# Reading a nanobody's interface with a DUF4258 protein

The target is a bacterial protein containing a DUF4258 domain. The site in question combines a helix, two loops and part of a strand, and the binder is a 114-residue nanobody. Every structure and binding outcome here comes from prediction, not measurement.

Target sequence: MKVLQQMRQAIRQQKYRISSHANDEMADDFLEAADIENIIFTGKIMRKFTHDPRGARYEVLGDTMDSRRAYAVCRLLASGTFLIITAYVEEKR

Starting nanobody: DVQLQESGGGLVQAGGSLRLSCAASGSITSFEVAGWWRQAPGKEREFVARISKKGRTFLADSVKGRFTISIDSAENTLALQMNRLKPEDTAVYYCFAYNGTQYWGQGTQVTVSS

A model of the two together, with the target as the first chain:
Amino acid sequence: MKVLQQMRQAIRQQKYRISSHANDEMADDFLEAADIENIIFTGKIMRKFTHDPRGARYEVLGDTMDSRRAYAVCRLLASGTFLIITAYVEEKR
Amino acid sequence: DVQLQESGGGLVQAGGSLRLSCAASGSITSFEVAGWWRQAPGKEREFVARISKKGRTFLADSVKGRFTISIDSAENTLALQMNRLKPEDTAVYYCFAYNGTQYWGQGTQVTVSS
């Protein structure tokens, strides 16, 4: 199963966590957990970092529940849990 | 299993107002996010406004200052107050709600004449 499909499955099962750092950054951009979920369901992996000893890291760009483009950055932990380590709106220019 | 039904659409002159309502078969306050999208002929569906379970609102730039989104818990409805309407607000307006699954209404037509 491709890792993006694994992330989407984890979200459907509510088997993912949002770090306190990610929650703080989400508040700054008016993002809620529902937005993270939609980013993963609509998005694509834009970058991956598989050599991180804390677990592989994936940067997903997708849509919020209000049509903004945003990143959710998640790490696959050794336990198999996906952790959202940060999230932010793609910069509007 | 959740059903959403819009009402309040119609024809109005530019500068006028309309209030849309969305009735939910379940408790409207149980959704993480509820809101409104719209689609004009030949265009993609676009976001209008949303409100979170805790009352936090977010509106598209094109409608800020003119539209207000709210939940009426006594009526168990989501409302969109639309003021100073413009011809470019003409669209089918869709209610949506999210609780892990996305739910959409059938849409209500809003037509703003010049």

Numbering runs sequentially along each chain, without an antibody scheme. The target's site spans Phe30 to Asn38, mostly, and Met65 to Arg68. Each step makes one change to the parent, meaning the best design so far, and is compared with it.

## The acidic loops and the neighbouring helix

Would you expect R50Y to help the nanobody engage the target? No, it is predicted to hinder engagement severely. The binder's Arg50, in CDR2, forms salt bridges with the target's Asp35 and Asp66 and a hydrogen bond to the backbone of its Phe30. Neutral tyrosine cannot replace those salt bridges, and no reliable pose emerges.

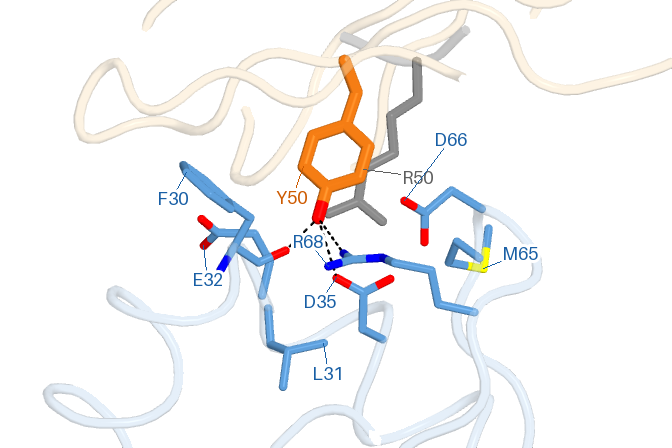
R50Y beside the target's Phe30, Asp35 and Asp66, with the old side chain gray, the new one orange and target residues blue. In every panel, a dashed line is a polar contact in that particular model; the discussion ignores those that don't recur across predictions.

Should E32L loosen the binder's hold? No, the modelled hold is about the same. The binder's Glu32, in CDR1, sits near a like charge, the target's Glu37. Leucine removes that pairing and rests against the target's Ala34, while the binder's Phe96 reaches Met65. These apparent gains bring no clear benefit, so glutamate stays.

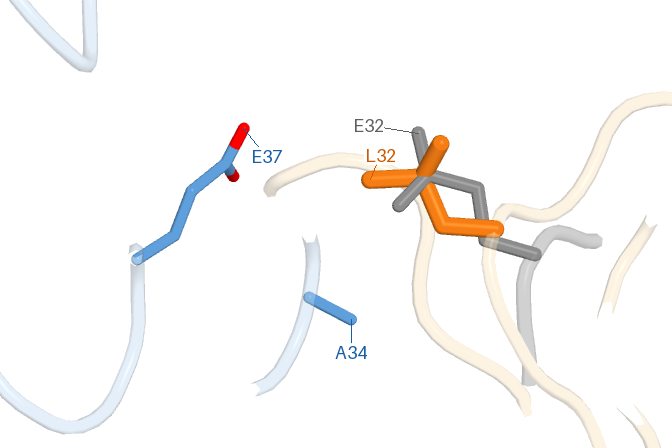
E32L with the target's Ala34 and Glu37.

Will the target be bound less tightly after R50L? Yes, far less tightly, the prediction says. Leucine offers the two target aspartates neither a charge nor a hydrogen bond donor, which probably explains why the binder finds no convincing placement.

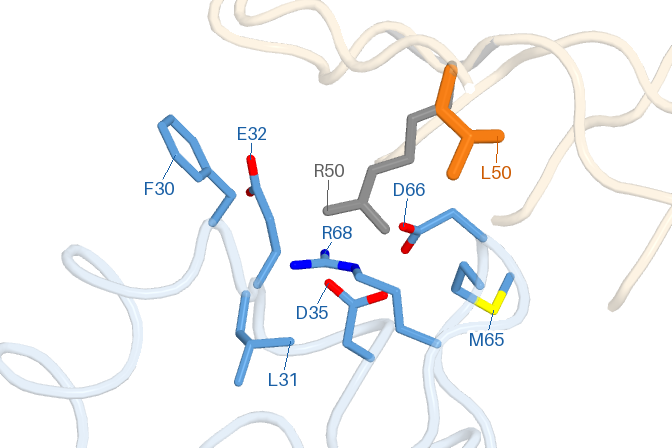
R50L with the target's Phe30, Asp35 and Asp66.

Does binding rise after Y98N? No, predicted binding falls sharply. The binder's Tyr98, in CDR3, lies against the target's Ala34 and Met65 and hydrogen bonds to Glu37. Asparagine is polar but much shorter, likely too short for either job, and the pose becomes uncertain.

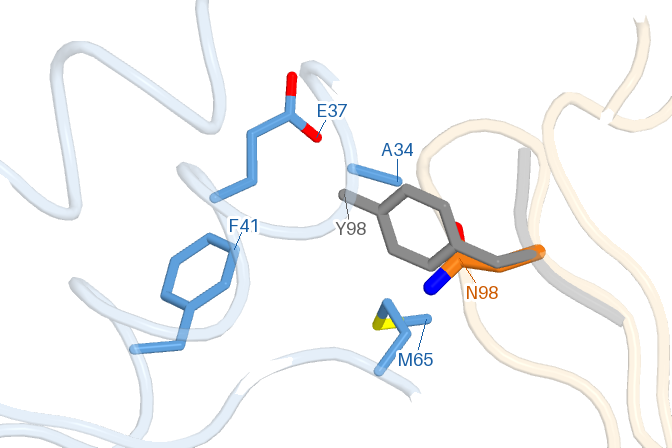
Y98N with the target's Ala34, Glu37 and Met65.

Might R50Q help the binder engage? No, computed engagement is far poorer, with no dependable pose. Glutamine can donate hydrogen bonds, but polarity alone seems inadequate between the target's Asp35 and Asp66. The starting design remains the parent.

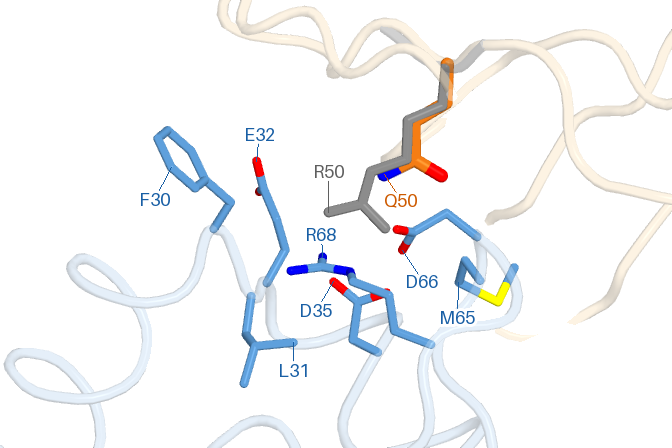
R50Q with the target's Phe30, Asp35 and Asp66.

## Where CDR1 and CDR2 meet the target

Would you expect F58L to loosen the hold? No, it is predicted to tighten it. The binder's Phe58, in CDR2, touches the target's Phe30, Asp66 and Arg68, whereas leucine touches only Asp66. A smaller side chain may sit more comfortably here, though the contacts alone do not explain the gain. F58L joins the parent.

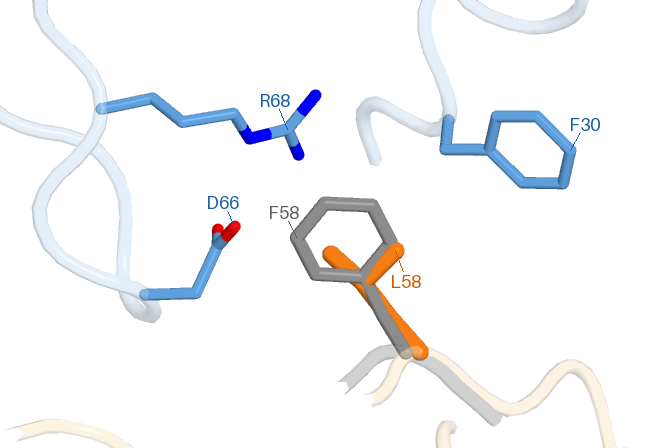
F58L with the target's Phe30, Asp66 and Arg68.

Is the target bound less tightly after S52H? Yes, modelled binding is much weaker, and no trustworthy pose remains. In this parent, the binder's Ser52 in CDR2 both touches and hydrogen bonds to the target's Glu32. Bulkier histidine may disrupt that close arrangement, so serine is retained.

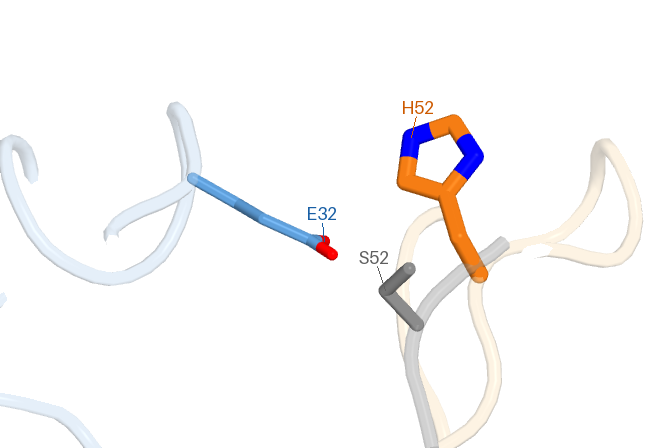
S52H with the target's Glu32.

Does binding rise with V33L? Yes, the prediction has it rising. The binder's Val33, in CDR1, only grazes the target's Ala34. Leucine reaches one carbon farther and settles against both Ala34 and Met65, plausibly covering this nonpolar patch better. The parent now carries F58L and V33L.

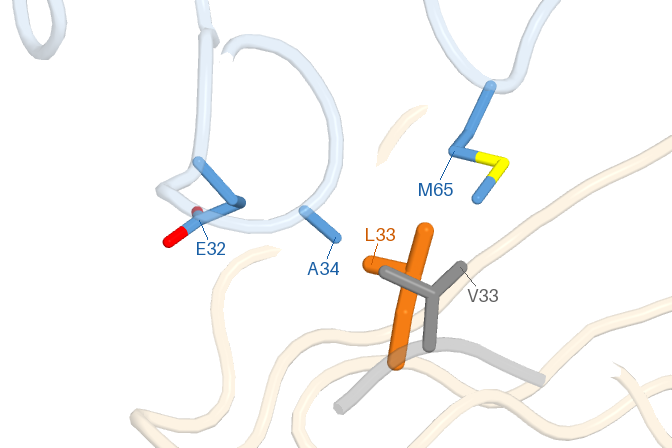
V33L with the target's Ala34 and Met65.

Would L58I help the binder engage? No, predicted engagement is essentially unaffected. Isoleucine keeps leucine's contact with the target's Asp66 and adds Phe30, but the binder's Arg56 loses a salt bridge to the target's Glu32. The two effects may cancel, and leucine stays.

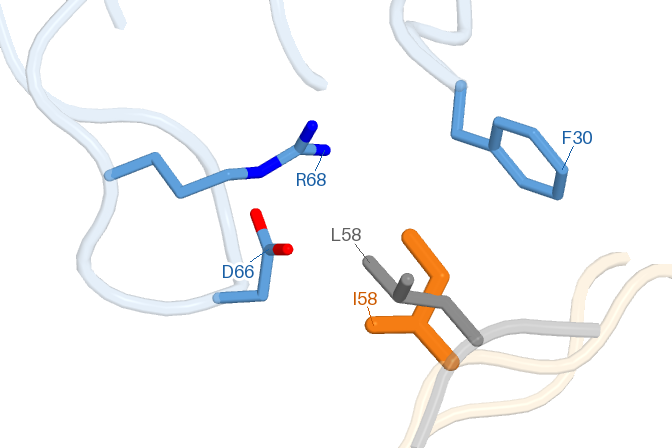
L58I with the target's Phe30 and Asp66.

## The charged residues around the helix

Does R50Q loosen the hold of this newer parent? Yes, the computed hold loosens drastically, again without a credible pose. The binder's Arg50 still bridges the target's Asp35 and Asp66 in the parent, and the two new leucines apparently cannot make up for its loss.

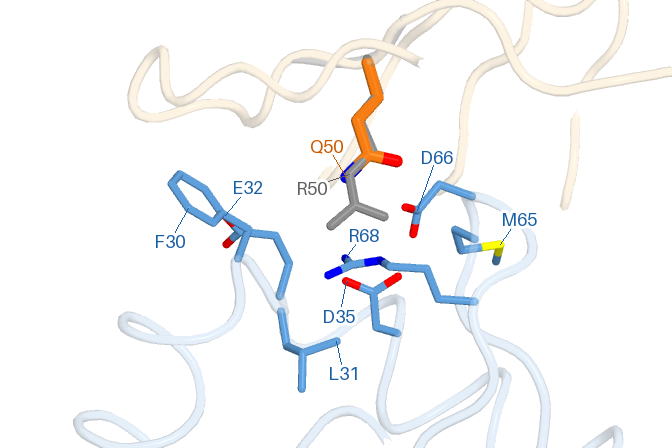
R50Q with the target's Phe30, Asp35 and Asp66.

Will the target be held less tightly after E32S in the binder? Yes, far less tightly in the model, which cannot place the binder with confidence. Serine removes the like charge near the target's Glu37, so the parent's contacts do not explain this result. Since leucine was tolerated earlier, side-chain size may matter more than charge.

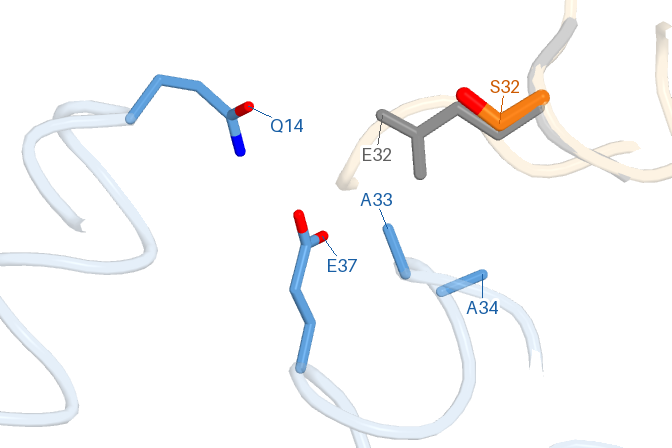
The binder's E32S with the target's Ala33, Ala34 and Glu37.

Does binding rise when S52H is made in the current parent? Yes, this time predicted binding rises. Here the binder's Ser52 touches the target's Glu32 without a hydrogen bond, and histidine keeps that contact. Meanwhile the binder's own Glu32 gains a hydrogen bond to the target's Ala33 backbone, despite also nearing the target's Glu32.

The parent differs from the earlier attempt only by V33L, so the effect of histidine depends on position 33. Perhaps serine now has less to lose. S52H is carried forward.

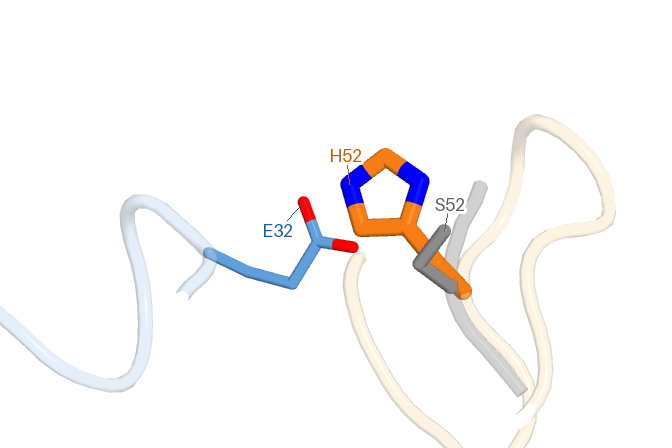
S52H with the target's Glu32.

## The helix face and the aspartates beside it

Would you expect Y98L to help engagement? No, it should hinder it greatly, and the predicted pose is unreliable. Leucine could suit the target's Ala34 and Met65, but it lacks tyrosine's ring and cannot hydrogen bond to Glu37. Hydrophobicity alone appears insufficient.

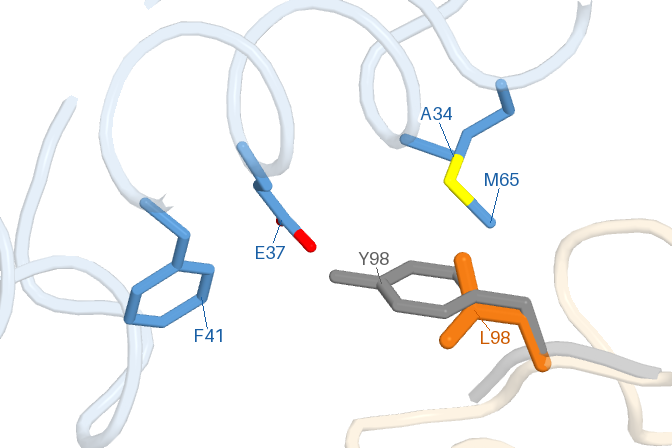
Y98L with the target's Ala34, Glu37 and Met65.

Does the binder's E32S loosen the hold now that His52 is present? Yes, the modelled hold loosens, though less dramatically than before. In this parent, glutamate lies against the target's Ala33 and Ala34 and hydrogen bonds to both backbones. Serine merely brushes Ala34. Those lost contacts seem to outweigh any relief from nearby negative charges.

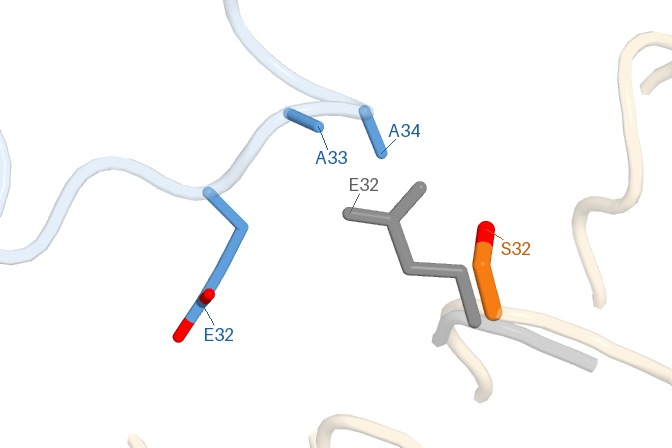
The binder's E32S with the target's Glu32, Ala33 and Ala34.

Will the target be bound less tightly after Y98F? Yes, much less tightly by prediction, with no settled pose. Phenylalanine keeps the ring and drops only the hydroxyl. That points to the hydrogen bond with the target's Glu37 as a key part of tyrosine's role.

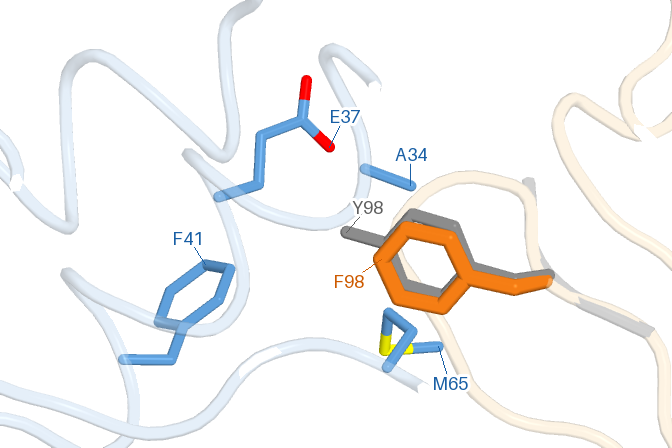
Y98F with the target's Ala34, Glu37 and Met65.

Does binding rise after R50K? No, computed binding drops steeply and the pose is no longer dependable. Lysine preserves the positive charge, but it is shorter and ends in a single amino group. Arginine's broad guanidinium is probably needed to reach the target's Asp35, Asp66 and Phe30 backbone together.

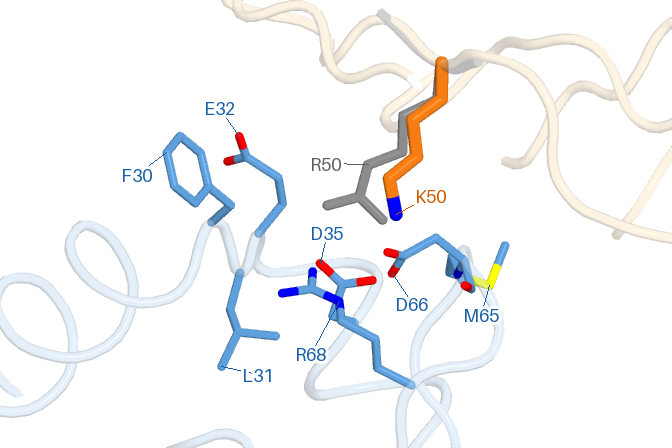
R50K with the target's Phe30, Asp35 and Asp66.

Could Y98H help the binder engage? No, engagement is predicted to suffer badly, with no clear placement. Histidine is aromatic and can donate a hydrogen bond, but its shorter reach may prevent it from meeting the target's Glu37 while covering Ala34 and Met65. Tyrosine stays.

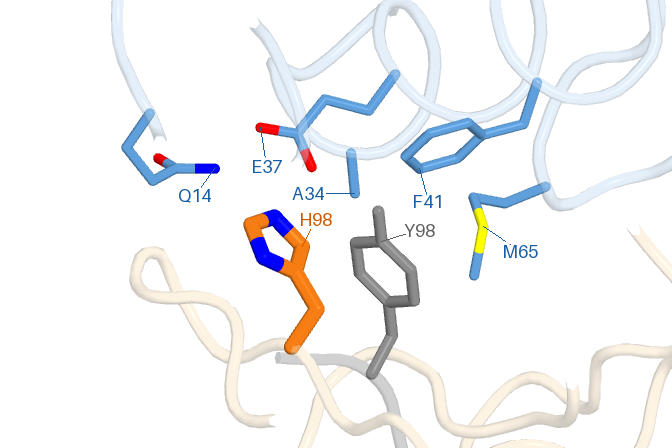
Y98H with the target's Ala34, Glu37 and Met65.

## What this target wants

The best design carries V33L, S52H and F58L. Its predicted binding is far better than the start's, and its interface is modelled with confidence.

Final nanobody: DVQLQESGGGLVQAGGSLRLSCAASGSITSFELAGWWRQAPGKEREFVARIHKKGRTLLADSVKGRFTISIDSAENTLALQMNRLKPEDTAVYYCFAYNGTQYWGQGTQVTVSS

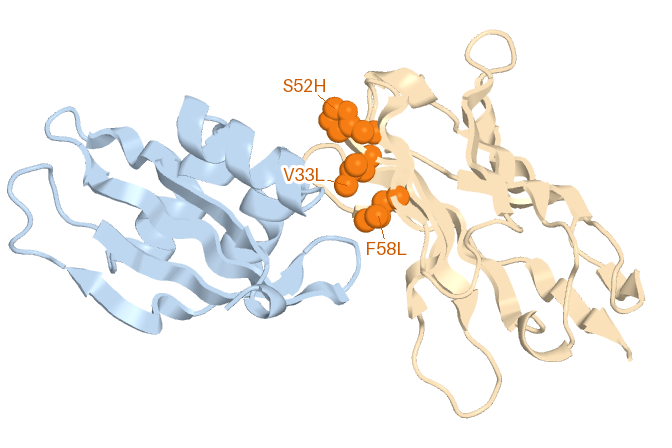
The whole final complex, with the target pale blue, the binder pale orange and side chains that differ from the start as orange spheres.

Above all, the predictions favor two binder anchors. Arg50 ties together the target's Asp35, Asp66 and Phe30 backbone, while Tyr98 covers Ala34 and Met65 and hydrogen bonds to Glu37. Every replacement tried at either position fares far worse, so avoid even the conservative swaps to lysine and phenylalanine.

Around those anchors, the predictions favor leucine at binder position 33, long enough to reach the target's Met65, and leucine or isoleucine over phenylalanine at 58, beside Asp66. Histidine at 52, against the target's Glu32, is favored with Leu33 but should be avoided with Val33. At binder position 32, keep a side chain with some reach and avoid serine. Glutamate there bonds to the target's helix backbone in the best design, and appears to earn its place despite the acidic neighbours.